A tryptophan just ahead of the Cys-Ala-Pro-Cys motif was the landmark of this site on the target, a thiol-disulfide isomerase or thioredoxin from Actinomycetes.

Target sequence: MTIVPAEQRRSAPELAGETLDGAPLTTADFPGQLLVLNVWGSWCAPCRSEAPALVEAAAQLPGVQFIGINTRDLNPAPAQAFVRAFDIPYPNIYDPDGALLLEFGQLPPKAIPSTLVIDSEGRVAARILGETTASTLVGIIEDVTAAE

Starting 76-residue minibinder: GPKKIPLNLADARSMVESMFLNIRDELGDPTLDEINARFQRDMEDQEPYIEPAIIPAMRRFMPEVLRAAAEAEANQ

Structure prediction before any mutation:
Amino acid sequence: MTIVPAEQRRSAPELAGETLDGAPLTTADFPGQLLVLNVWGSWCAPCRSEAPALVEAAAQLPGVQFIGINTRDLNPAPAQAFVRAFDIPYPNIYDPDGALLLEFGQLPPKAIPSTLVIDSEGRVAARILGETTASTLVGIIEDVTAAE
Amino acid sequence: GPKKIPLNLADARSMVESMFLNIRDELGDPTLDEINARFQRDMEDQEPYIEPAIIPAMRRFMPEVLRAAAEAEANQ
């Protein structure tokens, strides 16, 4: 886990694609909001273990926009089933071959699951490689908000 | 209780194929037996989250995927 001090933060590039249901979505649609980007796959066992914690964190952080990045699923249907099974309340961008994440360039290519926090000014504020918890995410958001 | 992922047979096969590719990439240059061993361990972790009726089919799909990969290597 890496938390970036506000004076060292750099702007994140835009991540844009289509949701699992084919709707367009871009991180640029949420100006002025803290973003939590979560990288996952339906094939990924630790991603399943993590999912309840992400849902809990999203519920505790209504001012923060969560966006899932579904990666390296050969088709969207198993990922859509995952979303329904866990009652994931936030949109998920579909990245079937990992090209969107590679172009985004903010996370190691095979760090799955992983979570990125983007501050209200669009800068990378934290990186979590591997599973996270609701308390860790809430704590990070509180730290990021306090430094602003 | 824990929610379970509802998959039809075609979607279950797609998930197993995705598991094969991602396990192979994670392990580097594994043997097919090493991929299968990892798949079986991953399935133990996944069973609480997958509709029980589909689990036997998922376990049968991996041998089919492994056989297809072995045949592809033999034809190169």

The binder's first helix lay against that tryptophan, Trp43, and the target loop from Arg72 to Asn75. Its N-terminal loop followed the target helix carrying Pro78, Phe82 and Ala85, and its second helix reached target Arg48. All structures and binding outcomes here came from computation, and none was measured.

## Mutant 1: M15K

Binder Met15, in the first helix, rested against target Ser42 and Pro78. With lysine there, the design was predicted to bind more weakly, and no reliable binding arrangement emerged. A charged tip was probably costly beside the nonpolar proline ring.

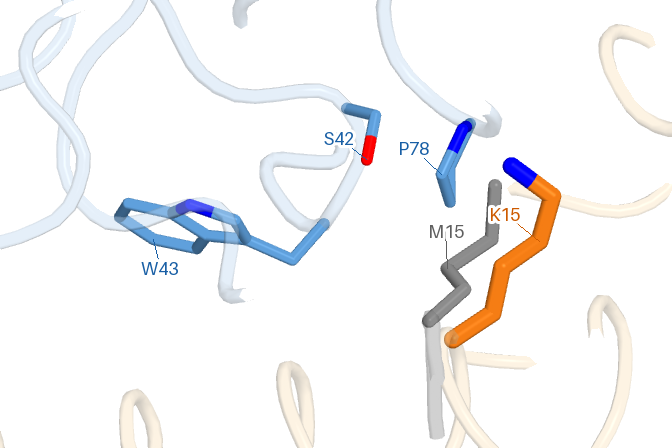
M15K overlaid on the earlier pose, with the old side chain gray, the new one orange, and target Ser42, Trp43 and Pro78 blue. These views use one predicted model apiece and draw its polar contacts as dashes; the text counts only contacts that most of the models share.

## Mutant 2: K4M

Lys4, in the binder's N-terminal loop, only grazed target Ala85. Methionine left predicted binding about the same. It made equally faint contact, suggesting that this side chain contributed little.

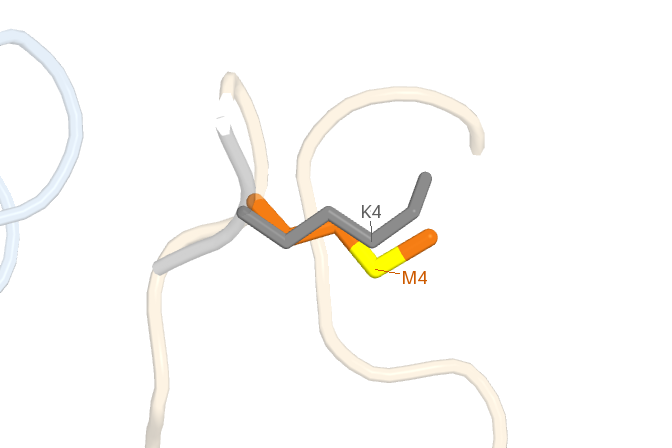
K4M, with no target residue near enough to be drawn.

## Mutant 3: K3A/N22E

Binder Lys3 touched target Ala85 and formed a salt bridge with Asp87. In the first helix, binder Asn22 lay against target Trp43 and Arg72, hydrogen-bonding to the arginine's backbone. Replacing both gave a predicted loss, with no dependable pose. Alanine cannot form a salt bridge, and glutamate lacks the amide's hydrogen-bond donor, so either could have been responsible.

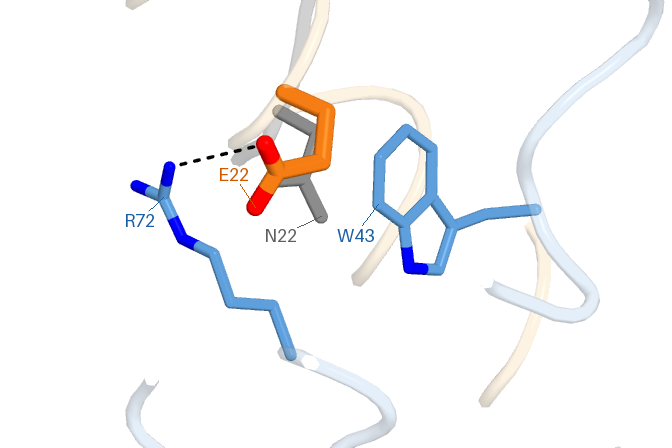
N22E beside target Trp43 and Arg72.

## Mutant 4: D25Q

Asp25, in the binder's first helix, made a salt bridge to target Arg72 and a backbone hydrogen bond to Lys110. Predicted binding held steady with glutamine. It leaned on Arg72 and hydrogen-bonded to it, which may have compensated for the lost charge pair.

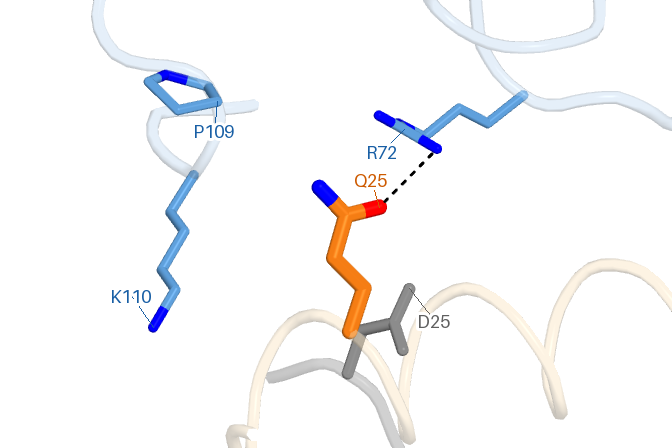
D25Q with target Arg72, Pro109 and Lys110.

## Mutant 5: N22D/D25Y

These substitutions replaced binder Asn22 and Asp25, which both engaged target Arg72 and also reached Trp43 and Lys110, respectively. The mutant was predicted to bind more weakly and could not be placed with confidence. Losing the Asn22 amide was again a plausible cause, although tyrosine's bulk could also have interfered.

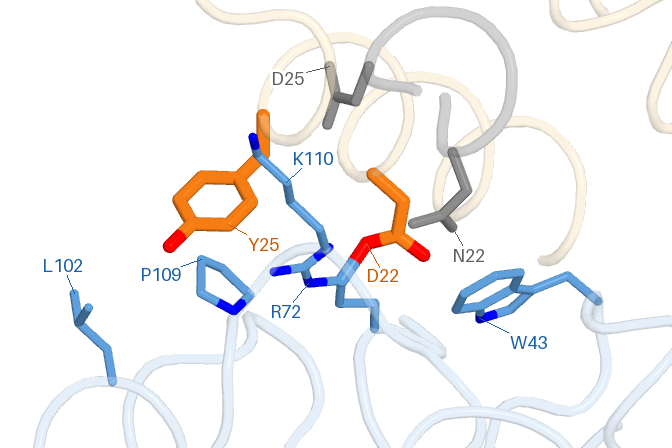
N22D/D25Y among target Trp43, Arg72, Leu102, Pro109 and Lys110.

## Mutant 6: Y49F

Binder Tyr49, in the second helix, sat against target Arg48. Removing its hydroxyl made no appreciable difference to predicted binding. Phenylalanine kept the contact, so the ring seemed sufficient in this setting.

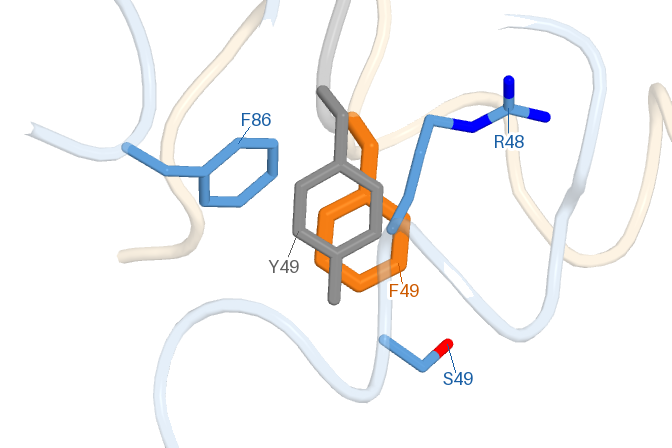
Y49F near target Arg48, Ser49 and Phe86.

## Mutant 7: P6E

Pro6, in the binder's N-terminal loop, only brushed target Ala81. Glutamate brought a large predicted gain, and this mutant became the running best. Glu6 made just glancing contact with target Ala81 and Arg84, while binder Leu7 now settled against Ala81. Removing proline's backbone constraint may have let the loop fit better, perhaps helped by attraction to Arg84, but the contacts alone hardly explained so large an effect.

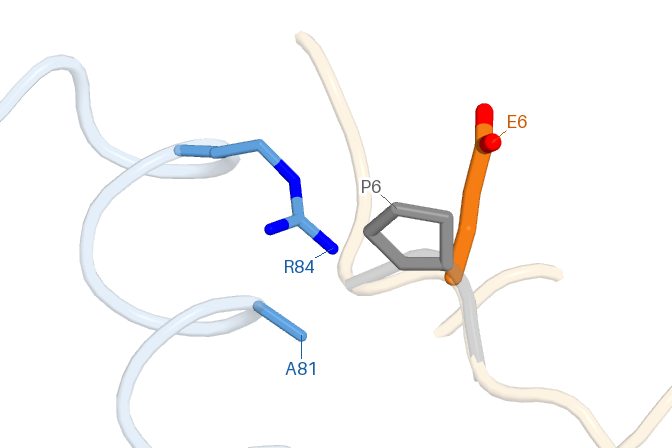
P6E beside target Ala81 and Arg84.

## Mutant 8: I5Q

In the running best, Ile5 of the same binder loop nestled against target Phe82 and Ala85. The glutamine mutant was predicted to bind far more weakly, and its placement was uncertain. A polar amide was probably a poor match for this hydrophobic patch, where it would shed water with little in return.

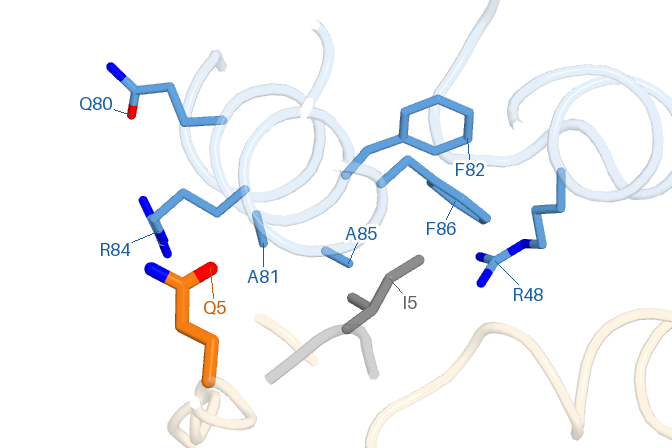
I5Q overlaid on the earlier pose, with target residues including Arg48, Ala81, Phe82, Ala85 and Phe86.

## Mutant 9: D11N

Binder Asp11, early in the first helix, touched target Ala77. With asparagine, predicted binding was essentially unchanged. The similarly sized side chain still met Ala77, although binder Leu7 slipped off target Ala81. The negative charge appeared dispensable.

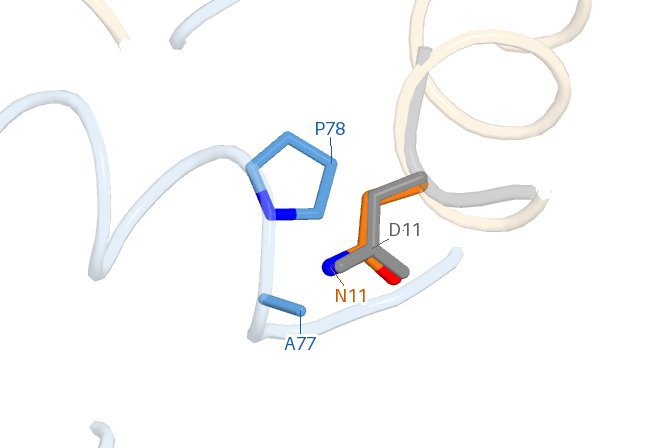
D11N next to target Ala77 and Pro78.

## Mutant 10: K3R

Lys3 of the binder's loop lay against target Ala85 and Asp87, forming a salt bridge with the latter. Arginine produced neither a predicted gain nor a loss. It only skimmed those residues, and binder Leu7 lost contact with target Ala81. The salt bridge therefore looked nonessential, at least while the positive charge remained.

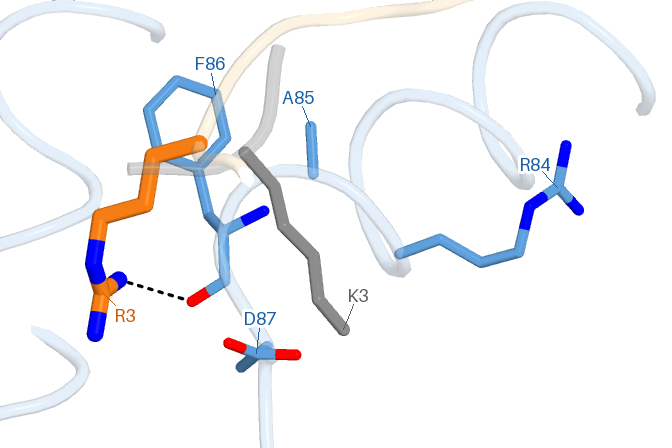
K3R alongside target Arg84, Ala85, Phe86 and Asp87.

## Mutant 11: N22Y

Binder Asn22, which touched target Trp43 and hydrogen-bonded to the Arg72 backbone, was here replaced on its own. The result was a predicted loss. Tyrosine contacted target Trp43, Arg72 and Ile112 but lacked the hydrogen bond. Binder Met15 gained contact with Trp43, while Leu7 and Asp11 left target Ala81 and Ala77. Extra aromatic surface apparently could not replace a well-placed amide.

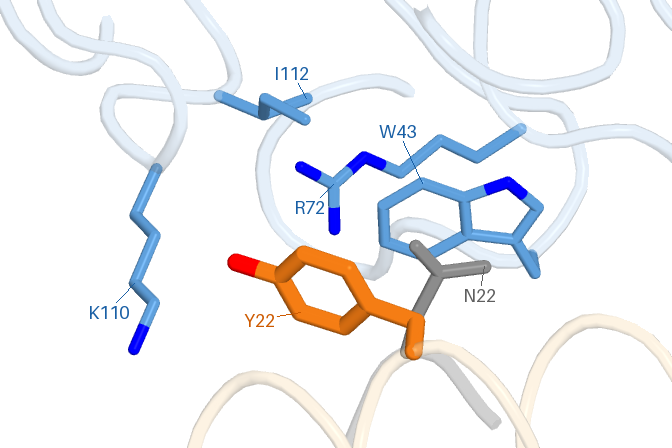
N22Y with target Trp43, Arg72, Lys110 and Ile112.

## Mutant 12: E26Q/I35V

Neither Glu26 in the binder's first helix nor Ile35 in its second had any consistent contact with the target. The double mutant was predicted to bind more tightly, and both substitutions joined P6E in the running best. Gln26 lightly touched target Trp43, Lys110 and Ile112, while Val35 stayed out of contact. Binder Gln46 gained a hydrogen bond to the target's Ala45 backbone. A subtle shift of the helices was one possible explanation, but neither substitution could be credited alone.

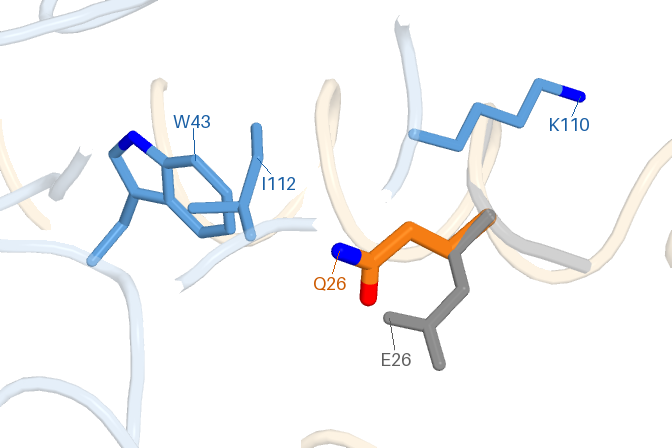
E26Q near target Trp43, Lys110 and Ile112.

## Mutant 13: M15F/E17L

In the binder's first helix, Met15 rested on target Pro78 and Glu17 scarcely reached Leu74. Changing both caused a large predicted loss. Phe15 contacted target Ser42, Trp43 and Pro78, and Leu17 met Leu74. However, binder Leu7 lost target Ala81, and binder Asp42 and Gln46 lost their respective packing and hydrogen bond with target Ala45. The rigid ring may have propped the interface open, though Leu17 could have shared the blame.

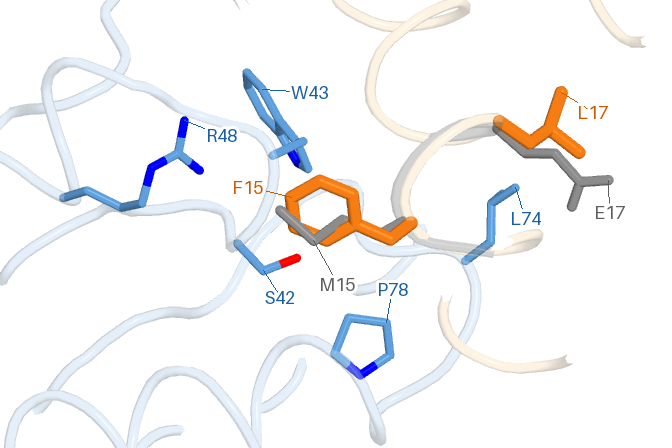
M15F/E17L among target Ser42, Trp43, Arg48, Leu74 and Pro78.

## Mutant 14: D11N/Q26R

Binder Asp11 touched target Ala77, while binder Gln26 sat at the fringe of target Trp43, Lys110 and Ile112. This mutant was predicted to bind far more weakly, with no trustworthy pose. Since D11N had been tolerated in an earlier background, suspicion fell on Arg26, whose long, positive side chain might have been repelled by Lys110.

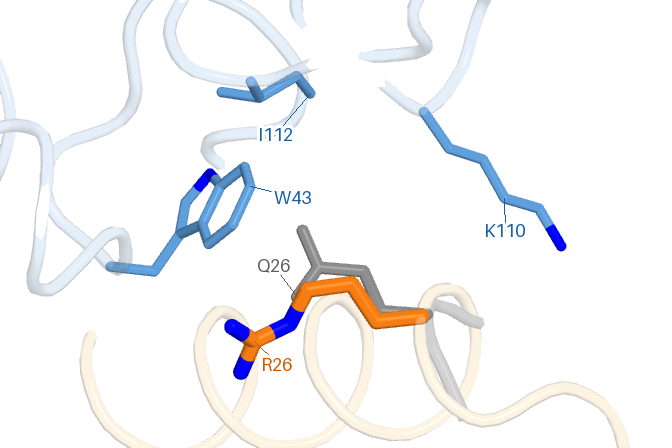
Q26R overlaid on the earlier pose, beside target Trp43, Lys110 and Ile112.

## Mutant 15: D11E

This substitution lengthened binder Asp11, against target Ala77, by a methylene. A predicted loss followed. Glu11 kept that contact and binder Ile5 picked up target Ala81 and Ala85, but Leu7 left Ala81 and binder Ser14 lost its hydrogen bond to target Asn75. With the charge unchanged, the added length probably displaced the neighbours.

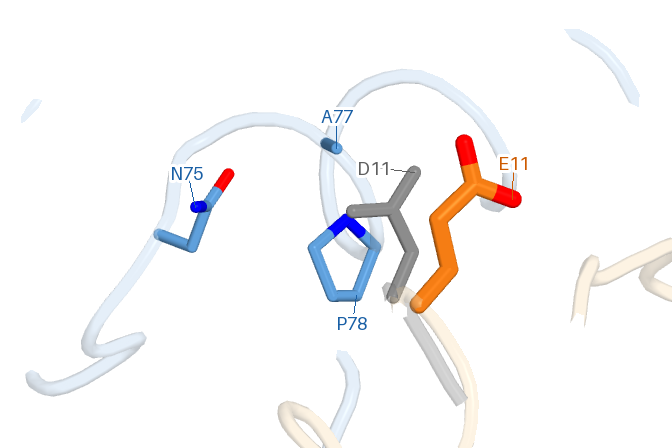
D11E with target Asn75, Ala77 and Pro78.

## Mutant 16: L7F

Leu7, in the binder's loop, spanned target Pro78 and Ala81. With phenylalanine, predicted binding was much weaker. The ring kept only Ala81, which binder Ile5 also reached. Binder Lys3 no longer lay against target Asp87, and binder Asp42 and Gln46 again lost their packing and hydrogen bond with target Ala45. The ring seemed too bulky to fit without disturbing distant contacts.

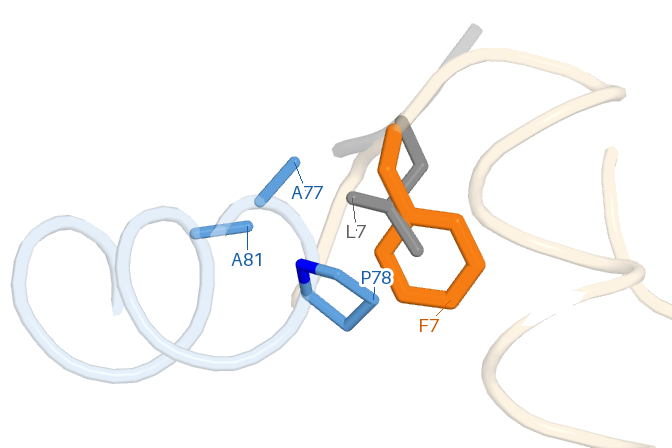
L7F beside target Ala77, Pro78 and Ala81.

## Mutant 17: Q46Y

Gln46, in the binder's second helix, lay against target Ala45 and Arg48, hydrogen-bonding to Arg48, Ser49 and the Ala45 backbone. The tyrosine mutant was predicted to bind more tightly and became the running best. Tyr46 still covered Ala45 and Arg48 but hydrogen-bonded to the target's Ser42 backbone instead. Binder Ile5 also reached target Phe86, and binder Tyr49 gained a hydrogen bond to Arg48. The ring's broad face and longer reach likely outweighed the bonds given up.

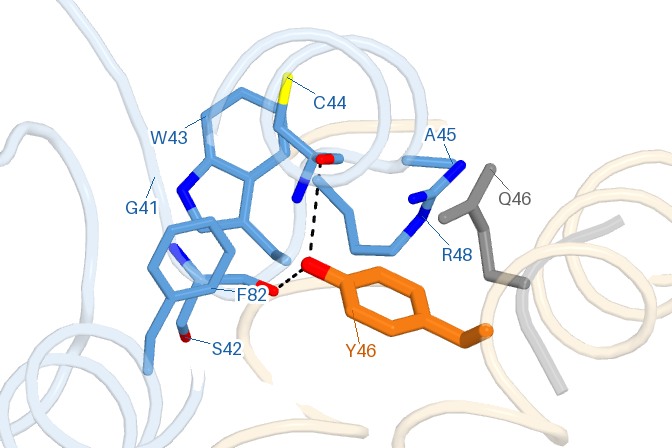
Q46Y with target residues including Ser42, Trp43, Ala45, Arg48 and Phe82.

## The resulting design

The best design overall carried P6E/E26Q/I35V/Q46Y. It had a confidently modelled interface and was predicted to bind far more tightly than the start.

Final sequence: GPKKIELNLADARSMVESMFLNIRDQLGDPTLDEVNARFQRDMEDYEPYIEPAIIPAMRRFMPEVLRAAAEAEANQ

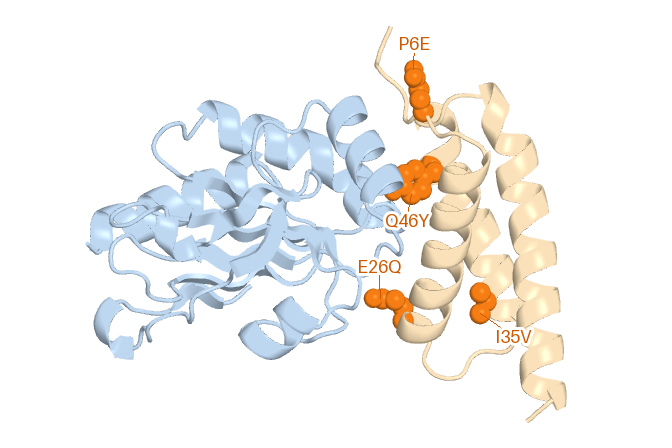
The final complex, with the target pale blue, the binder pale orange and the substituted side chains as orange spheres.

## What this target wanted

Along the target's Pro78 to Phe86 stretch, the predictions favored aliphatic side chains at binder positions 5 and 7, with glutamate rather than proline between them. Either lysine or arginine served at position 3.

In the first helix, they favored a short side chain at 11, methionine at 15 and asparagine at 22 for the target's Arg72 backbone. Position 25 accepted aspartate or glutamine, and Gln26 was favored together with Val35. Binder Ser14, Ser18, Met19 and Leu21 engaged target Trp43, Leu74 and Asn75 but were never varied. In the second helix, tyrosine at 46 and an aromatic ring at 49 suited target Arg48, which also formed a salt bridge with binder Asp45.

The predictions argued against glutamine at 5, lysine at 15 and extra bulk at 7, 11 or 22. On evidence from double mutants only, they also disfavored phenylalanine at 15, acids at 22 and arginine at 26.